The target is a DUF2019 domain-containing protein from Bacillota, and the sequence studied may represent just one domain of it. The site is a largely helical surface that mixes aromatic and aliphatic side chains with charged ones. The binder was a 126-residue nanobody.

Target sequence: MNKDMIELIEEFIENAIIHGKATYDGDYKRGNKAGDKLFEICQMMKENIGLAQNMLDILLCNDEPNVKIWACSIALDMGYKVIEVEKMLRKLSEMPEIGILGFDAKMILETMDKL

Starting nanobody: DVQLVESGGGLVQAGGSLRVSCAASGRTSSILSMGWFRQAPGKEREFVAAIIVSSGSTYYADSVKGRFTISRDSAKNTVYLQMNSLKPEDTAVYYCAAPSDRPLALAGYDGSYNYWGQGTQVTVSS

Predicted structure:
Amino acid sequence: MNKDMIELIEEFIENAIIHGKATYDGDYKRGNKAGDKLFEICQMMKENIGLAQNMLDILLCNDEPNVKIWACSIALDMGYKVIEVEKMLRKLSEMPEIGILGFDAKMILETMDKL
Amino acid sequence: DVQLVESGGGLVQAGGSLRVSCAASGRTSSILSMGWFRQAPGKEREFVAAIIVSSGSTYYADSVKGRFTISRDSAKNTVYLQMNSLKPEDTAVYYCAAPSDRPLALAGYDGSYNYWGQGTQVTVSS
């Protein structure tokens, strides 16, 4: 595994968890900063499909709902593992305990046929 | 391209009600969801509410849940925020926002939104 890829995965996971917690706490400054970092990583992934698919294979298996939500959104945007991602999103959308992340999953599902 | 214009802001006493509107124009068929945000002086812009156009599903920040209602009039391409039981801490500029054709679908993240209105001031006096 490429050392640069490992560092990107770790940064992705860290910022996805920060974003979710900050959103729950109403700390939108911290949440938006974490979201901006994630968006930057997503742009790097779009520029290198091989890297992106290798990262997504790891990220989609992560147990943290916020990591899954971001990873699912990117995978759908790239047309990668669409059937599996759709199943993950349906499960997340039906979990009331994850708050806004469940709404996010629903939004992704209801808008994915417009891609 | 999409243009969003908020209206309906104003001065209201605590405990009162106010409805703000967001009219969308331009390429409105590309709007799949809408959000409301607010920003008080010296504070970060914060999420208030969101609606998914196709289903009408909604989500609210905890600070406004039970007091605010987001709704949509598809015939007018307009989204509303009905604000009841207003408190001085609700004083802010209220912005409506919409993602581009390919939403990130993260309602509480302001980077998910590509189109923003110029805002409408809501002032709640004690």

Residues are numbered sequentially along each chain, not by an antibody scheme. Every structure and outcome here came from prediction, and no binding was measured.

At the start, the nanobody's CDR3 lay across the target's N32, D36, W70 and D104. CDR2 covered the target's F103 and reached K106 and E110, CDR1 met M107, T111 and K114, and the framework rested against Y28 and K29. Each variant was compared with the parent sequence, meaning the top design at that point. Swaps always refer to nanobody residues.

## Variant 1: L104I/G108A

The predicted effect of L104I/G108A on affinity was beneficial. In CDR3, L104 had offered a backbone hydrogen bond to the target's S73. Isoleucine instead settled against the target's F39 and W70, and the nanobody's P103 took over the bond to S73. A108, like the glycine before it, only grazed the target.

A branched hydrophobic side chain suits those aromatic rings, so position 104 is the likelier source of the gain, although the swaps were not tested separately. Both were carried forward.

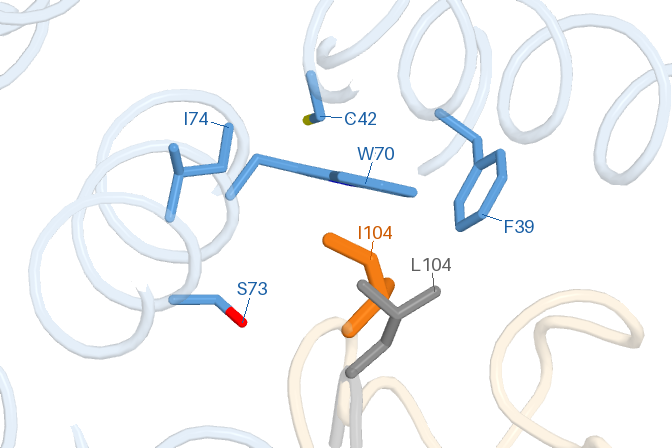
L104I beside the target's F39, W70 and S73, with the old side chain in gray, the new one in orange and target residues in blue. In every panel, a dashed line is a polar contact in that particular model; the text goes by what most predictions agree on, which may be fewer bonds.

## Variant 2: L32M/S55A

With L32M/S55A, predicted binding held about steady. Methionine at CDR1 position 32 leaned on the target's T111 and K114, as leucine had. In CDR2, alanine gave up the hydrogen bonds from S55 to the target's E110, which suggests that these were dispensable, perhaps because neighboring S54 also bonded to that glutamate. The parent sequence stayed.

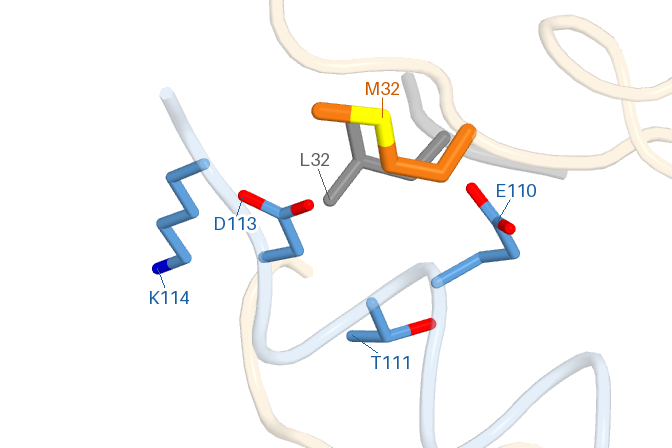
L32M near the target's E110, T111 and K114.

## Variant 3: S55N/I104Y/A105E/A107Y

The bottom line on S55N/I104Y/A105E/A107Y was far poorer predicted binding. No reliable placement of the nanobody emerged, so there were no new contacts to read. In the parent sequence, I104, A105 and A107 had touched the target's F39 and W70, M107, and F103, respectively. Tyrosines may have crowded these spots, and glutamate is an awkward partner for methionine, but no single swap could be blamed.

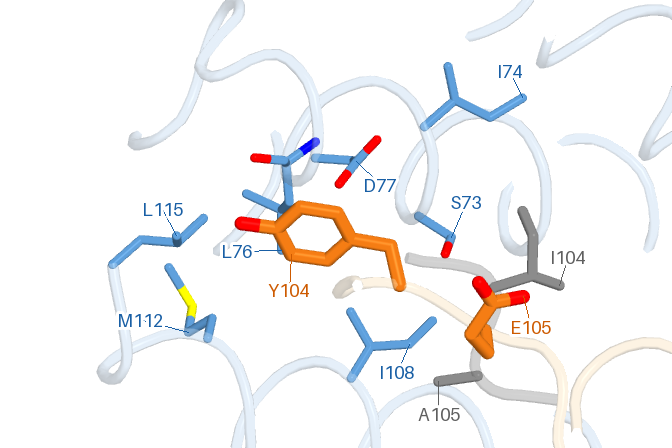
I104Y and A105E laid onto the earlier design's pose, near the target's S73, D77, I108 and M112.

## Variant 4: A107G

A107G appeared to compromise predicted binding severely. Glycine kept the backbone hydrogen bond to the target's D104 but lost alanine's contact with F103. Elsewhere in CDR3, P103 let go of the target's S73 and D77.

That was a large price for one methyl group. Alanine probably both fills a small space beside the aromatic ring and steadies a loop that glycine leaves more flexible.

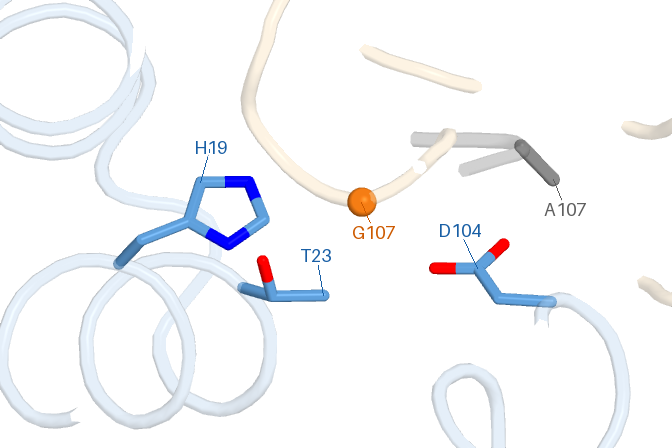
A107G near the target's H19, T23 and D104, with the old binder laid onto the new pose.

## Variant 5: R102W/A105I/Y109W/D110L

Incorporating R102W/A105I/Y109W/D110L was predicted to reduce affinity sharply. The nanobody shifted on the target. W102 reached the target's F39 and C42, and I105 moved from M107 to W70 and S73. Position 109 traded tyrosine's contacts with the target's N32, G35, D36 and W70 for H19, while L110 lost aspartate's hydrogen bonds to N32.

The new hydrophobic contacts apparently did not make up for the disrupted polar ones, though the responsible swap was unclear.

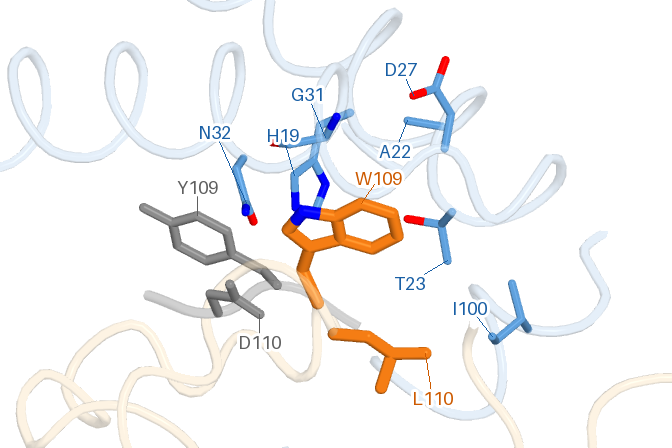
Y109W and D110L near the target's H19, N32 and I100.

## Variant 6: L32D

The expected effect of L32D on affinity was essentially nil. Aspartate kept leucine's contacts with the target's T111 and K114 and added a salt bridge to that lysine. Ion pairs near solvent often gain little, since both charges must shed some water to meet, and that may have applied here. Leucine was retained.

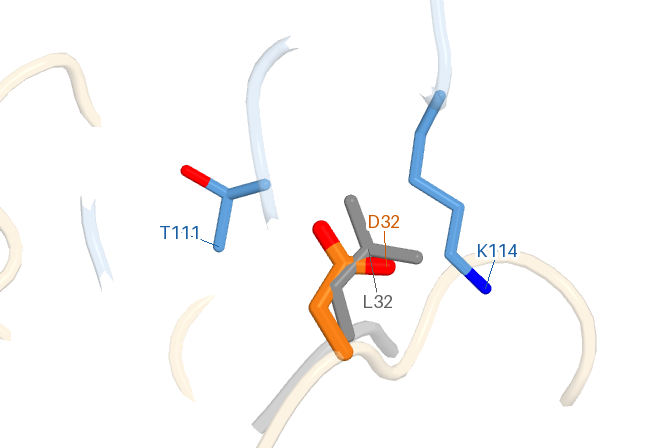
L32D beside the target's T111 and K114.

## Variant 7: L106F

With L106F, predicted binding improved. In CDR3, leucine had touched the target's W70 and D104. Phenylalanine kept both and extended to H19, I69 and I108. The nanobody's S57 also gained a hydrogen bond to the target's K106, while its P103 lost hold of S73 and D77.

As a lone swap, this one could take the credit. The larger, flat ring probably filled a mostly hydrophobic pocket that leucine had left partly empty. F106 joined the parent sequence.

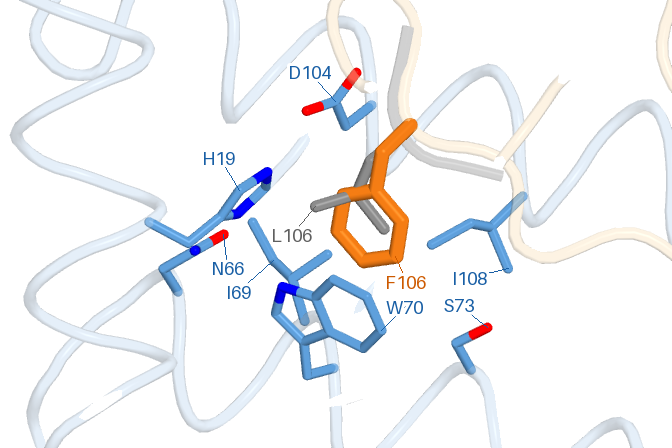
L106F among the target's H19, I69, W70, D104 and I108.

## Variant 8: Y109W/D110E

Y109W/D110E left predicted binding about where it was. Tryptophan stayed against the target's N32, G35 and W70, added F39 and still hydrogen-bonded to D36, but lost tyrosine's bonds to the target backbone. E110 kept its own backbone bond to the target's N32 and gave up the side-chain bond. Gains and losses seemed to cancel, and the parent sequence was kept.

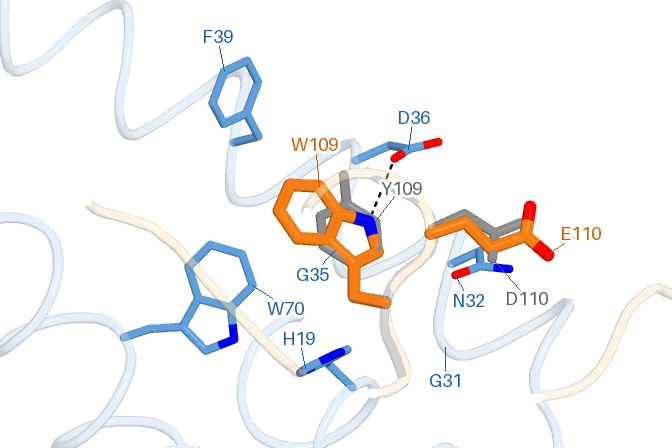
Y109W and D110E near the target's N32, D36, F39 and W70.

## Variant 9: S33D/A50E/S55T/Y109F

S33D/A50E/S55T/Y109F appeared to weaken predicted binding greatly. The complex could not be modelled with confidence, leaving only the old contacts as clues. S33 and A50 had sat against the target's M107 and F103, nonpolar neighbors that would poorly accommodate new negative charges. Phenylalanine at 109 also lacks the hydroxyl that tyrosine can offer the target's D36. Any of these could have contributed.

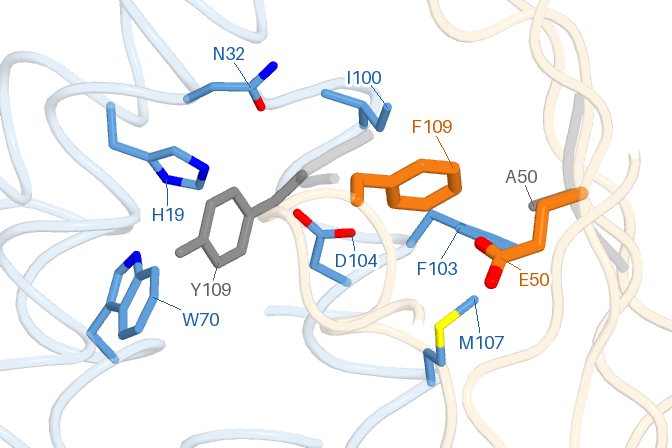
Y109F and A50E laid onto the earlier design's pose, near the target's N32, W70, F103 and M107.

## Variant 10: A107Y/Y109L

Incorporating A107Y/Y109L was expected to lower affinity by a wide margin. Again, no trustworthy pose was found. Tyrosine may have been too bulky for alanine's place beside the target's F103 and D104, while leucine could supply neither a ring against W70 nor a side-chain hydrogen bond to D36. The two effects could not be separated.

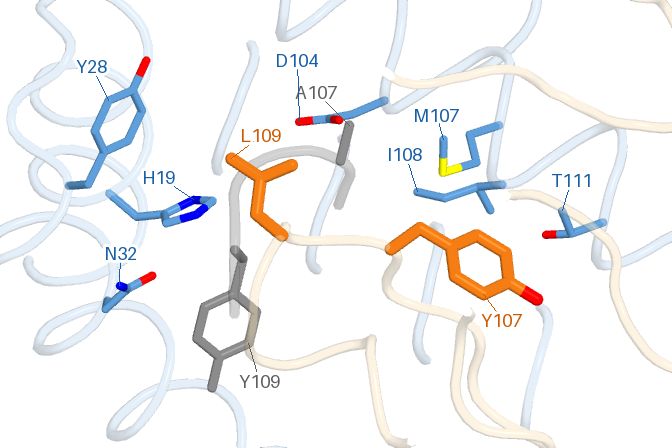
Y109L and A107Y laid onto the earlier design's pose, near the target's N32, D104 and M107.

## Variant 11: Y109W

Y109W alone had no appreciable effect on computed affinity. Tryptophan covered the same target residues as tyrosine, plus F39, and kept a hydrogen bond to D36 while losing those to the target backbone. Both side chains pair an aromatic face with a hydrogen-bond donor, which may explain their equivalence. Tyrosine stayed in the parent sequence.

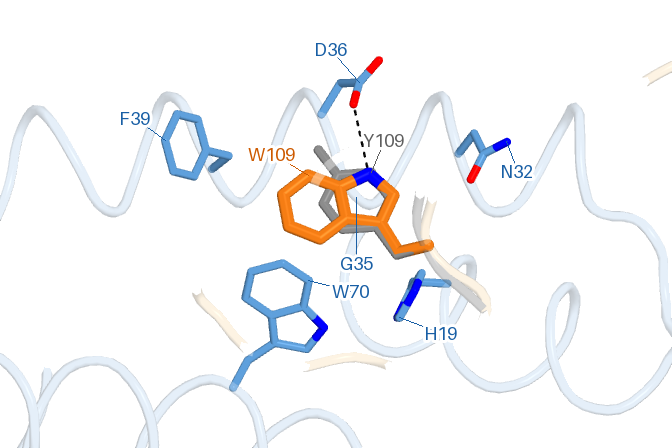
Y109W against the target's N32, G35, D36, F39 and W70.

## Variant 12: Y109V

With Y109V, predicted binding worsened dramatically. Valine touched the target's H19 and F39, abandoning N32, G35, D36 and W70. The damage spread along CDR3, where I104 lost the target's W70 and D110 lost its backbone bond to N32. Set beside the tryptophan result, this suggested that hydrophobicity alone is insufficient here, and that reach and a donor group matter.

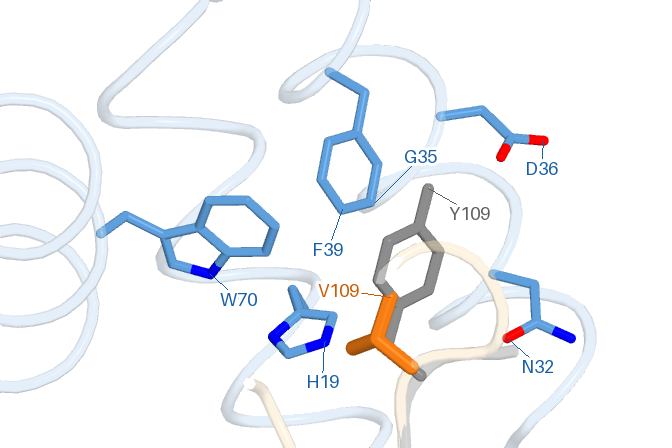
Y109V near the target's H19, D36, F39 and W70.

## Variant 13: S54V/S55N/A107V/D110A

S54V/S55N/A107V/D110A came down to much poorer predicted binding. Both CDR2 hydrogen bonds to the target's E110 disappeared, and A110 kept only the backbone bond to the target's N32. V107 added contacts with the target's I100 and M107, but the nanobody's A50 lost F103 and its I104 lost W70.

Valine may have wedged the surfaces apart, or the lost polar contacts may have mattered more. Either way, extra contacts at one position did not make a better interface.

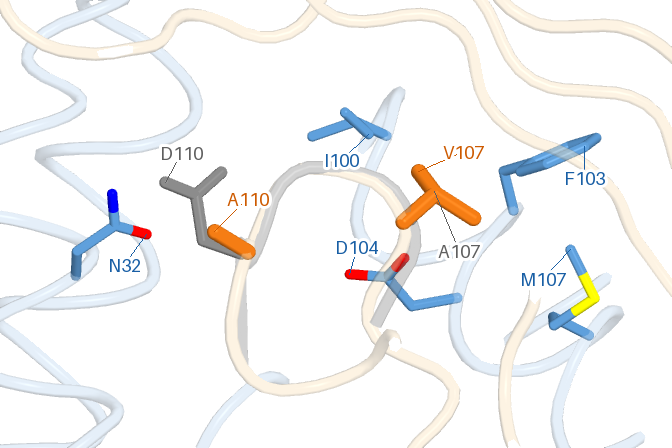
A107V and D110A near the target's N32, I100, F103 and M107.

## Variant 14: S57D/R102K/Y109W/D110E

S57D/R102K/Y109W/D110E appeared to boost predicted binding. In CDR2, D57 replaced serine's hydrogen bond to the target's K106 with a salt bridge. K102 only brushed the target, where arginine had made no lasting contact, and W109 and E110 behaved much as in variant 8. The nanobody's P103 gained the target's L76 and D77 and its I104 gained C42, although S55 and A105 lost contacts.

Because Y109W/D110E had been neutral on the same parent sequence, the gain probably involved S57D or R102K. The salt bridge is a plausible cause but was never isolated. All four swaps were carried forward.

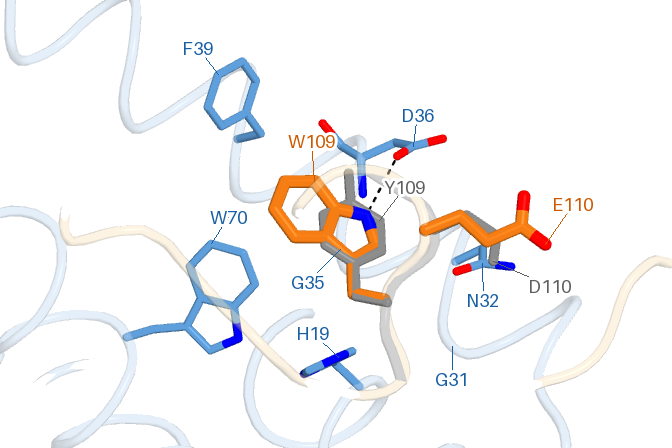
Y109W and D110E near the target's N32, G35, D36, F39 and W70.

## Variant 15: L32V/A107G

Incorporating L32V/A107G was predicted to cut affinity steeply. Valine kept the target's K114 but no longer reached its E110 or T111. G107 lost the target's F103, and its backbone bond moved from D104 to Y28. Since A107G alone had been very costly in variant 4, it was the stronger suspect, though valine may have added to the loss.

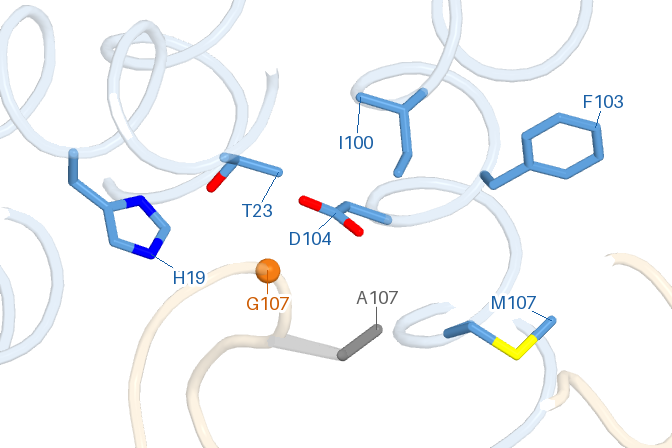
A107G near the target's I100, F103, D104 and M107.

## The resulting design

The best design overall was variant 14, which differed from the start by S57D/R102K/L104I/L106F/G108A/Y109W/D110E. Its predicted binding was far better than the starting nanobody's, and its interface was modelled with confidence.

Final nanobody: DVQLVESGGGLVQAGGSLRVSCAASGRTSSILSMGWFRQAPGKEREFVAAIIVSSGDTYYADSVKGRFTISRDSAKNTVYLQMNSLKPEDTAVYYCAAPSDKPIAFAAWEGSYNYWGQGTQVTVSS

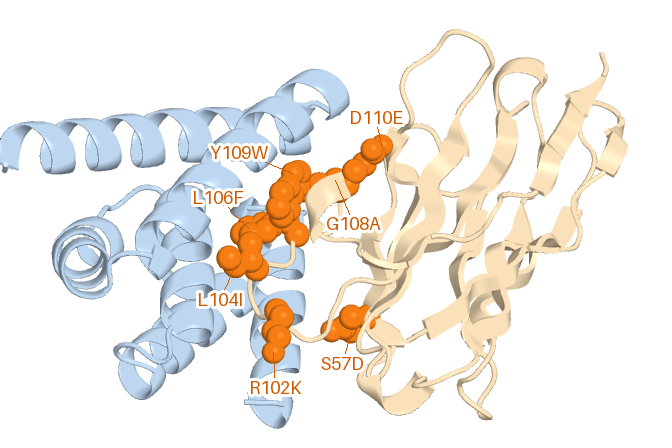
The whole final complex, with the target in pale blue, the binder in pale orange and side chains that differ from the start as orange spheres.

## What this target wants

The predictions favored a hydrophobic CDR3 core around the target's W70. That meant phenylalanine at nanobody position 106, the one gain traced to a single swap, and isoleucine at 104, facing the target's F39. Position 109 did best with tyrosine or tryptophan, each able to cover W70 and hydrogen-bond to D36. Position 107 favored alanine, touching the target's F103 while its backbone bonded to D104.

Around that core, the favored design kept A50, I52 and Y59 against the target's F103, and S54 bonded to the target's E110. It placed aspartate at 57 opposite the target's K106 and an acidic residue at 110 beside the target's N32. Position 32 accepted leucine, methionine or aspartate.

The predictions argued most clearly against glycine at 107 and valine at 109. Larger residues at 107, and acidic ones facing the target's F103 or M107, also look risky, although they appeared only alongside other swaps.